Binding this Peptidase A2 domain-containing protein, from a Dehalococcoidia bacterium, means satisfying a mixed surface. Its strands place greasy side chains among charged ones, and the neighboring helix combines acids, arginines and an isoleucine. A binder has to cover the hydrophobic parts without leaving buried charges unpartnered.

The target sequence: MIRGYFLPTNQEAPPPYVIGLIDIPEVGVVGMEVRFLIDTGSDRTLIGDIDSDRMARYYSVNAGNLDEGVPSQGIGGIVSTREAQATLQLEDFSTSLKIDILQPIPGQQPTVPSLLGRDVLSHFALFMEDRTSRVLLLEPAEADNLQVA

The starting antibody Fv: VH: EVQLVESGGALVQPGRSLRLSCAASGFTYDSLGSHWVRQAPGKGLEWVSGIFDKSNNAGYADSVKGRFTISRDNAKNSLYLQVNSLRAEDTALYYCVKTHSGGSGGLSGGLLFPYWGQGTLVTVSS VL: DIVMTQFPLSLPVTPGEPASISCRSSQSDYLLQLLAFIDWYLQKPGQSPQLLIYLMFKRASGVPDRFSGSGSGTDFTLKISRVEAEDVGVYYCMQRFYGYTFGQGTRLEIK

Backbone model:
């Protein structure tokens, strides 16, 4: 069972998040903690420009030398990405995947969060209940035994 | 069940070097984040350095970059901090800190500092 | 670097009364990400620090529900609904979004 959360802010309907560790060996990033917005509408997992800017500043890493990724249509319109082979860890779950990394625009504040897409979400049953503030990624056996009060 | 024991702190003159050690039991270093945090006498906490992952990817506070080097020996279940070119402002109690990955709460490497040692004292005096 | 500024630095409290400790970050541009990475520590007299609150609002194991955390923008608050004698110590906020920086600490004392 992987536990996410709704961030308790003064915002209307807060979005669901999960924290994971991402390894991107090609650029020397291993074990970077990322807050992923759960996005059932995305095919692929994305490192948003907020986290790619943090990656450049904190890890001294420039993703601009990676292969170009598939252009994505989503938050912020059509954007240029880079792609890399990565390993994502969510608690005891681990998977290898090809991720997209959104390039930050020099001189502009990054605004795009990292997204957990269906390439990862498809491993789980997603349970979300705003009333009890529960966000769960369940393995099939856990989902089969789930009791809803 | 988790224990962290620091050693290697001493009284030294400015410009000298020390190697701080942290021996761990009840867990392995190879799967979890490991850090050094210091506290000057009568002052607050300051993060110094950390190893974030299995590949020894490391970070440093600006105040110690270029002078301090963190390392880990998984076979000895030990964390080290090589502290070079010591200055008076490096005088502090140095804590070894271990993060927790997995288990309840779902926060691998993100539950920073649930496990602390007792500290080892470094005094830099001219 | 992100600077975390705590206030008050000293907080004398009568047992049974509420207490509130504030922490403000210098970082304003990454509000949603920063909110996820604010933790609180308590250092009791003569002890090593202990994790109290993580992810701004979640209590660590064994922490009583009289402790709660909240935040908005760059401002974060730790609240104790009813202070007990065992709550004496120095409280630190910490951010772990851009490196790791602690606030300067708030000393909670019994009047």
């Amino acid at each position: 069972m992987i536990r996410g959360y709704f961030l308790p802010t003064n915002q209307e309907a807060p979005p669901p998040y999960v924290i994971g560790l991402i390894d991107i060996p090609e650029v020397g990033v291993v074990g970077m903690e990322v807050r992923f917005l759960i996005d059932t509408g995305s095919d692929r997992t994305l490192i948003g420009d907020i986290d790619s800017d943090r990656m450049a500043r904190y890890y001294s890493v420039n993703a601009g030398n990676l292969d170009e990724g598939v252009p994505s249509q989503g938050i912020g319109g059509i954007v240029s990405t880079r792609e890399a082979q990565a390993t994502l860890q969510l608690e005891d779950f681990s998977t290898s995947l090809k991720i997209d990394i959104l390039q930050p625009i020099p001189g502009q504040q990054p605004t795009v969060p990292s997204l957990l897409g269906r390439d990862v979400l498809s491993h789980f049953a997603l349970f979300m209940e705003d009333r009890t503030s529960r966000v769960l990624l369940l393995e099939p056996a856990e989902a089969d035994n789930l009791q809803v009060a | 069940e988790v224990q962290l024991v620091e050693s290697g702190g001493a009284l030294v003159q400015p410009g000298r070097s020390l190697r701080l050690s942290c021996a761990a039991s009840g867990f392995t270093y190879d799967s979890l984040g490991s850090h050094w945090v210091r506290q000057a006498p009568g002052k607050g906490l300051e993060w110094v350095s950390g190893i974030f992952d299995k590949s020894n990817n490391a970070g440093y506070a600006d105040s110690v970059k270029g002078r301090f080097t963190i390392s880990r020996d998984n076979a000895k279940n030990s964390l080290y901090l090589q502290v070079n070119s010591l200055r008076a402002e490096d005088t502090a109690l140095y804590y070894c800190v271990k993060t927790h990955s997995g288990g309840s709460g779902g926060l691998s490497g993100g539950l920073l500092f649930p496990y602390w040692g007792q500290g080892t004292l470094v005094t830099v005096s001219s | 670097d992100i600077v975390m500024t705590q206030f008050p630095l000293s907080l004398p409290v009568t047992p049974g009364e509420p207490a509130s400790i504030s922490c403000r970050s210098s970082q304003s541009d990454y509000l949603l990400q920063l909110l996820a990475f604010i933790d609180w520590y308590l250092q009791k007299p003569g002890q090593s620090p202990q994790l109290l609150i993580y992810l701004m609002f979640k209590r660590a194991s064994g922490v009583p529900d009289r402790f709660s955390g909240s935040g908005s923008g760059t401002d974060f608050t730790l609240k104790i609904s009813r202070v007990e004698a065992e709550d004496v110590g120095v409280y630190y906020c910490m951010q772990r979004f851009y490196g790791y920086t602690f606030g300067q600490g708030t000393r909670l004392e019994i009047k």

Residues are numbered sequentially along each chain, with H: marking the heavy chain, L: the light chain and no prefix the target. All structures and outcomes here are computed rather than measured, with each change judged by how a prediction model scores the interface. Every mutant is built on, and compared with, the best design so far: the incumbent.

## Mutant 1: H:S101

Swapping S to I at position 101, in CDR-H3, is predicted to be beneficial and gives a new incumbent. Neither side chain keeps a steady contact with the target. However, H:L111 now packs against L21 and makes a backbone hydrogen bond to E33, so the isoleucine may help indirectly by shaping the loop.

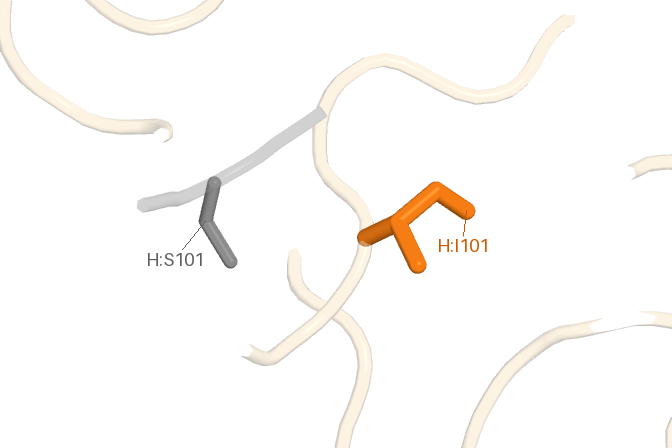
The swap of H:S101 to I, with no target residue near enough to draw; close-ups show old side chains in gray, new ones in orange and target residues in blue. Throughout, dashed lines are the polar contacts of just the one model drawn; only those that persist from model to model count as bonds in the text.

## Mutant 2: H:S104

S to H at position 104 of the same loop is predicted to be neutral, so the incumbent stays. The serine grazes D92, and the histidine only grazes R3. Elsewhere L:F37 gains packing against I19, with no evident benefit.

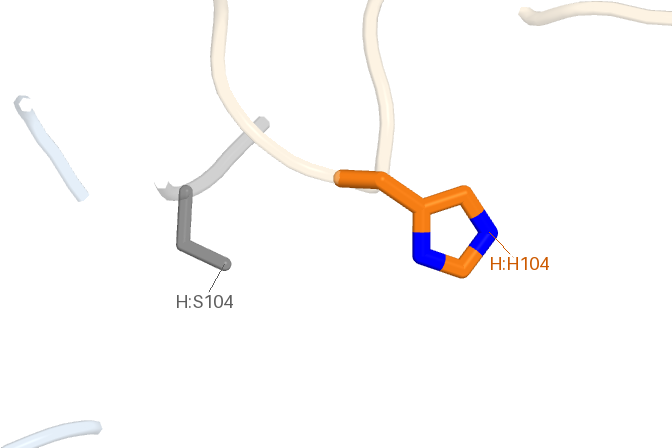
The swap of H:S104 to H, with no target residue close enough to appear.

## Mutant 3: H:D53, L:Y30, L:R96, L:Y100

The heavy chain takes D to E at position 53, and the light chain takes Y to R at 30, R to M at 96 and Y to S at 100. This mutant ranks far lower and is dropped.

In the incumbent, H:D53 rests against V30, L:Y30 packs on I50, L:R96 forms a salt bridge with E33, and L:Y100 has no steady partner. The mutant has no reliable pose to inspect. Methionine cannot replace the salt bridge, a plausible cost, but no single swap can be blamed.

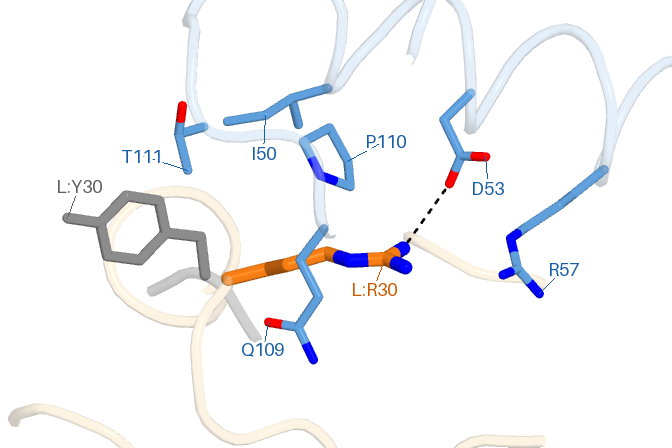
The swap of L:Y30 to R, shown with target I50, D53, R57 and P110.

## Mutant 4: L:M56

With M to W at position 56, in CDR-L2, the design ranks about level, and methionine stays. The larger ring keeps the contact with P8 and adds L7. The pose shifts, bringing H:F52 against V30 and G31 and letting L:Q33 hydrogen-bond to R35, yet the added contacts yield no net gain.

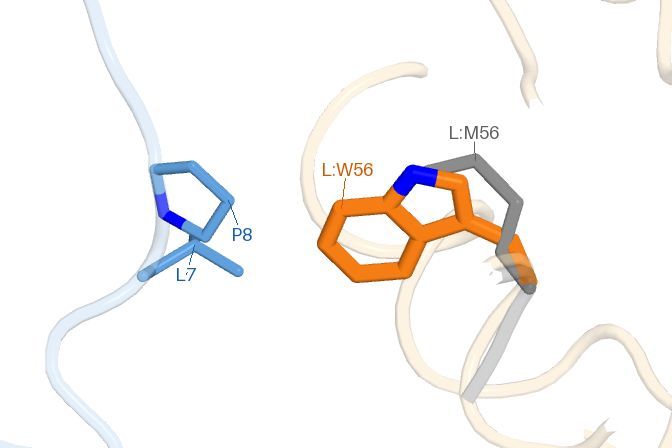
The swap of L:M56 to W beside target L7 and P8.

## Mutant 5: H:G110

G to P at position 110, in CDR-H3, is inferior by the score and is not kept. Glycine lightly touches I19 and E33, and proline adds only a faint touch on L21. Next door, H:L111 loses its backbone hydrogen bond to E33, perhaps because the loop cannot hold the same shape without glycine.

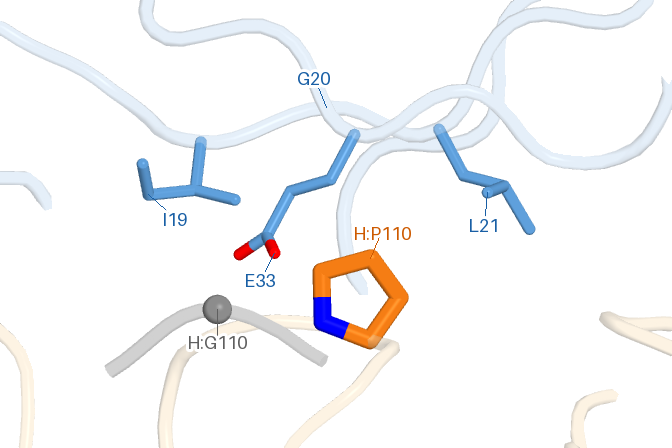
The swap of H:G110 to P near target I19, G20, L21 and E33.

## Mutant 6: H:F52, H:S104, L:F97

Here the heavy chain carries F to R at position 52 and S to G at 104, and the light chain F to Y at 97. The combination ranks higher and becomes the incumbent.

In CDR-H2, H:F52 packs on Y58, whereas H:R52 lies against V30 and G31 and hydrogen-bonds to their backbone. In CDR-L3, L:Y97 retains the phenylalanine's packing and backbone bond with R54, while trading packing on I50 for a hydrogen bond to that residue's backbone. H:G104 merely skims E91 and D92, and L:F37 picks up I19. Supplying donors to exposed target backbone is a reasonable explanation, though the credit belongs to the group.

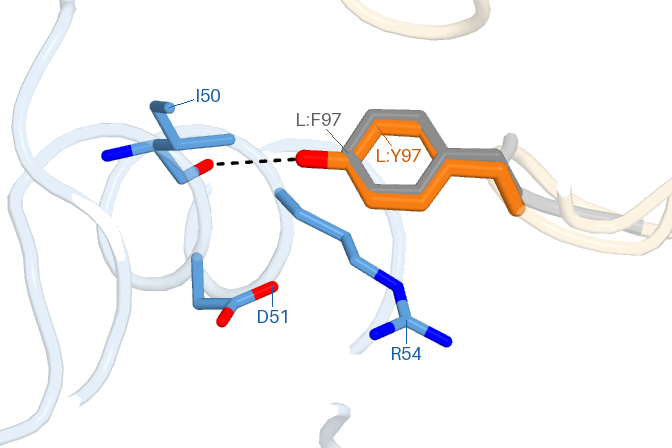
The swap of L:F97 to Y among target I50, D51 and R54.

## Mutant 7: H:L111

Changing L to I at position 111, in CDR-H3, is predicted to be deleterious, so leucine stays. Leucine packs on L21 and E33 and makes the backbone bond to E33, while isoleucine scarcely reaches E33. H:I101 gains contact with L21, but H:L107 loses it and H:R52 lets go of G31. Branching closer to the backbone seems to fit poorly in this particular pose.

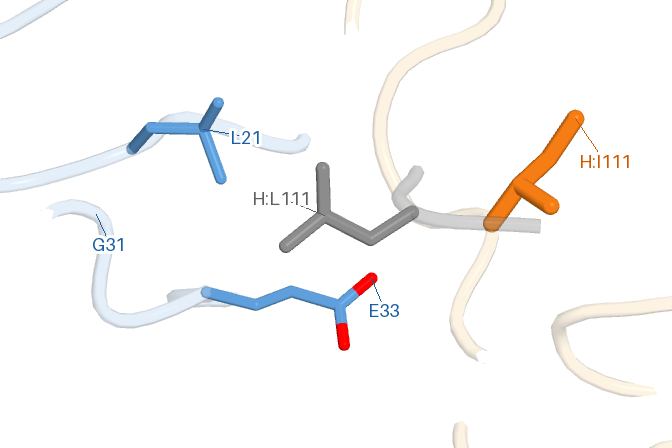
The swap of H:L111 to I with target L21, G31 and E33.

## Mutant 8: H:L32, H:G109, L:R96, L:Y98

The swaps are L to E at position 32 and G to R at 109 on the heavy chain, plus R to G at 96 and Y to R at 98 on the light chain. The result is far inferior by the score and is discarded.

No trustworthy pose emerges, leaving only the old contacts as a guide. H:L32 and H:G109 just brush L21 and E33, respectively. L:R96 pairs with E33, and L:Y98 hydrogen-bonds to D53 while packing on R54, R57 and Y58. Losing the salt bridge could hurt, as could putting an arginine beside two target arginines.

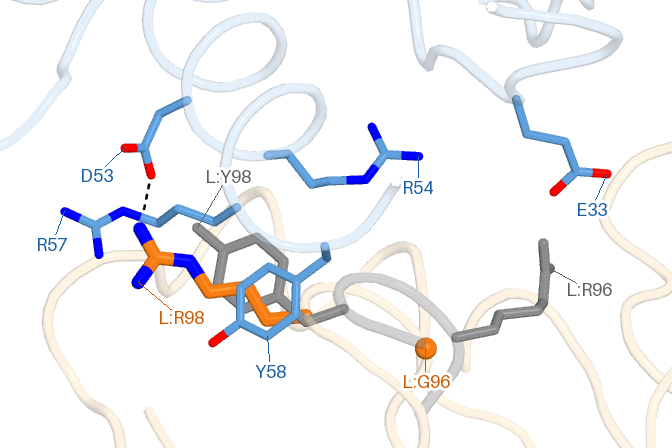
The swaps of L:Y98 to R and L:R96 to G, with target E33, D53, R54, R57 and Y58.

## Mutant 9: H:G110

G to V at position 110 ranks far lower, and the incumbent stands. Valine adds only a glancing contact with L21 to glycine's light touches on I19 and E33. Meanwhile H:L107 comes away from L21 and Q89, and H:R52 loses its bond to the G31 backbone. A side chain here appears to disturb its surroundings while gaining little itself.

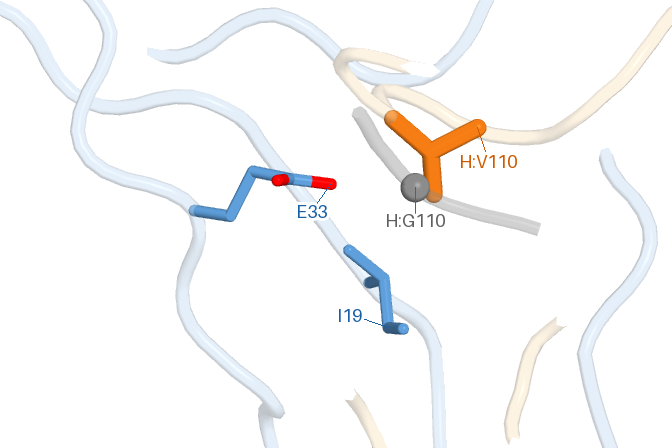
The swap of H:G110 to V next to target I19 and E33.

## Mutant 10: H:L111, L:L31, L:Q33, L:Y100

Heavy-chain L to I at position 111 returns, joined on the light chain by L to G at 31, Q to E at 33 and Y to R at 100. This mutant is superior by the score and takes over as incumbent.

L:Q33 and L:Y100 have no steady contacts, but their replacements both find opposite charges. L:E33 forms a salt bridge with R35 and packs on I50, despite the like charge of D51 nearby, and L:R100 pairs with target E33. L:G31 gives up the leucine's slight contact with I50 and P110. The pose shifts, and H:R52 leaves V30 and G31 for a salt bridge with D23 and a hydrogen bond to Q89.

This time H:I111 preserves the leucine's packing and backbone bond. A swap that ranks lower alone can evidently be accommodated in another setting. The new charge pairs probably drive the gain, although none is tested separately.

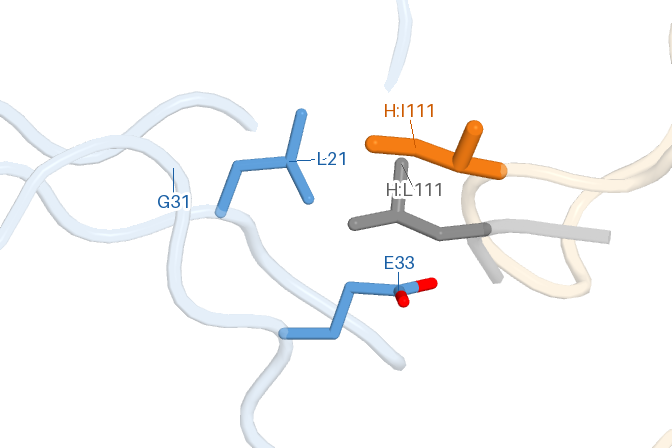
The swap of H:L111 to I in this combination, with target L21, G31 and E33.

## Mutant 11: H:G109, L:R96, L:Y97

Heavy-chain G to E at position 109 accompanies light-chain R to H at 96 and Y to G at 97. Together they are predicted to be strongly deleterious and are not carried forward.

L:H96 offers E33 a hydrogen bond in place of a salt bridge. L:G97 keeps the backbone bond to R54 but has no ring to pack on R54 and Y58. H:E109 loses glycine's faint contacts with I19 and E33. As the pose moves, H:I111 also loses its L21 packing and its bond to E33, suggesting that several anchors weaken at once.

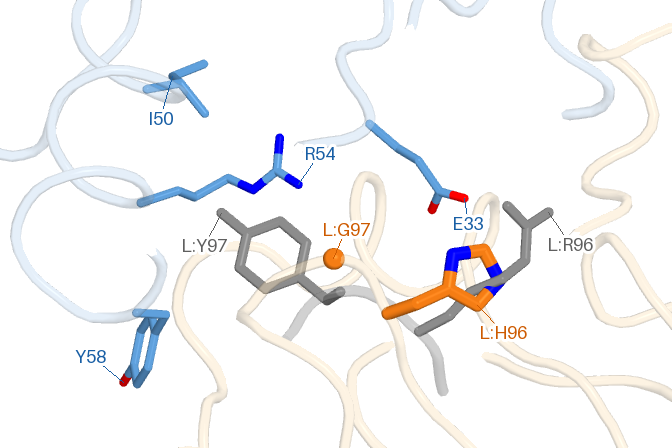
The swaps of L:Y97 to G and L:R96 to H, with target E33, I50, R54 and Y58.

## Mutant 12: H:G102, L:Y30, L:F37, L:L55

This mutant combines heavy-chain G to S at position 102 with light-chain Y to V at 30, F to M at 37 and L to V at 55. It ranks lower and is set aside.

L:Y30 hydrogen-bonds to D53 and R57 and packs on R57 and Y58, all of which valine forfeits. L:M37 keeps E33 but loses the phenylalanine's packing on I19 and V34. L:V55 hardly reaches I19, where leucine covers both I19 and Y5. H:S102, like glycine, only skirts the loop around E91. The smaller light-chain residues likely leave too much surface uncovered.

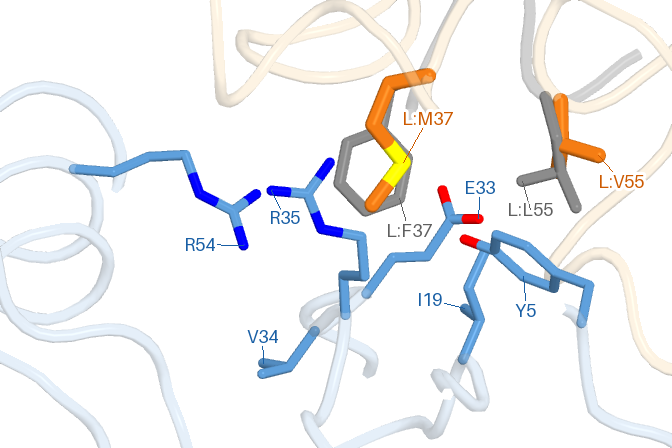
The swaps of L:F37 to M and L:L55 to V, with target Y5, I19, E33, V34, R35 and R54.

## Mutant 13: H:G110

With G to D at position 110, the design is far inferior by the score, and glycine remains. Instead of brushing I19 and E33, aspartate presses a charged side chain against hydrophobic L21. H:I111 loses its backbone bond to E33, H:L32 leaves L21, and H:S108 leaves R3. Since proline and valine also rank lower, the shared problem is probably space or backbone shape, with charge a possible extra burden.

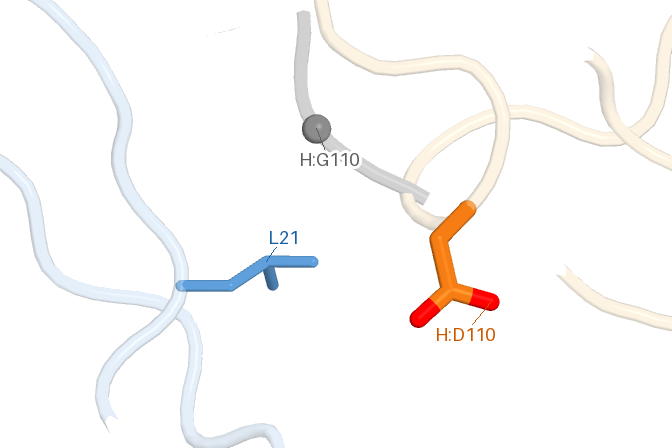
The swap of H:G110 to D against target L21.

## Mutant 14: H:S108

S to G at position 108, in CDR-H3, ranks higher and becomes the incumbent. Serine packs on R3 and hydrogen-bonds to its backbone and to E91, whereas glycine only grazes R3, I19 and E91. The gains appear in CDR-H1, where H:S31 bonds to Q89 and D92 and H:L32 packs on E91. Removing the side chain may let that loop settle closer.

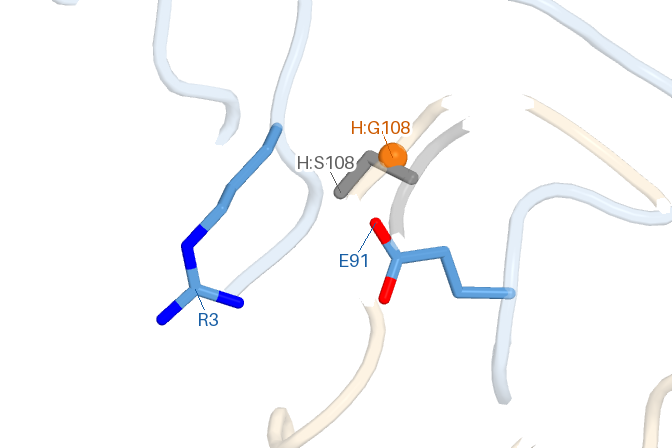
The swap of H:S108 to G near target R3 and E91.

## What the target wants

Mutant 14 is the best design overall, ranking far above the start with a confidently predicted interface. It carries H:R52, H:I101, H:G104, H:G108 and H:I111, together with L:G31, L:E33, L:Y97 and L:R100.

Its sequence: VH: EVQLVESGGALVQPGRSLRLSCAASGFTYDSLGSHWVRQAPGKGLEWVSGIRDKSNNAGYADSVKGRFTISRDNAKNSLYLQVNSLRAEDTALYYCVKTHIGGGGGLGGGILFPYWGQGTLVTVSS VL: DIVMTQFPLSLPVTPGEPASISCRSSQSDYGLELLAFIDWYLQKPGQSPQLLIYLMFKRASGVPDRFSGSGSGTDFTLKISRVEAEDVGVYYCMQRYYGRTFGQGTRLEIK

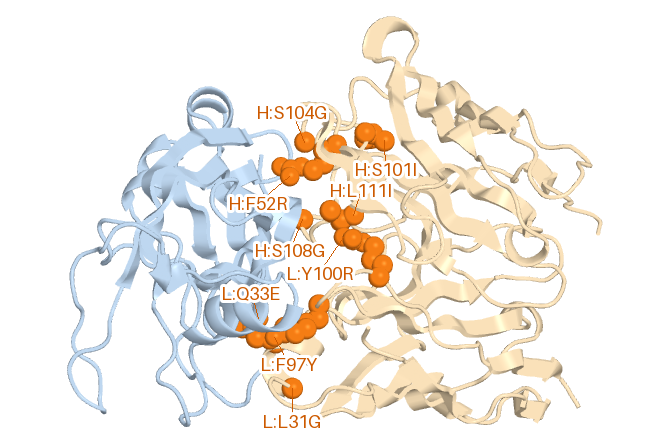
The final complex, with the target in pale blue, the binder in pale orange and side chains changed from the start as orange spheres.

The predictions favor matched charges around a hydrophobic patch. L:R96 and L:R100 pair with target E33, L:E33 with R35, L:D29 with R57, and H:R52 with D23. The patch calls for substantial nonpolar side chains: H:I111 and H:L32 on L21, and L:F37 and L:L55 on I19. Along the helix, tyrosines at L:30, L:97 and L:98 provide both packing and hydrogen bonds.

In CDR-H3, the predictions favor glycine at H:108 and H:110, and a shape that preserves the backbone bond from H:111 to E33. They argue against a side chain at H:110, where every replacement tried ranks lower. Replacing L:R96 or shrinking the light chain's contact residues also looks risky, although that evidence comes only from mutants with several swaps.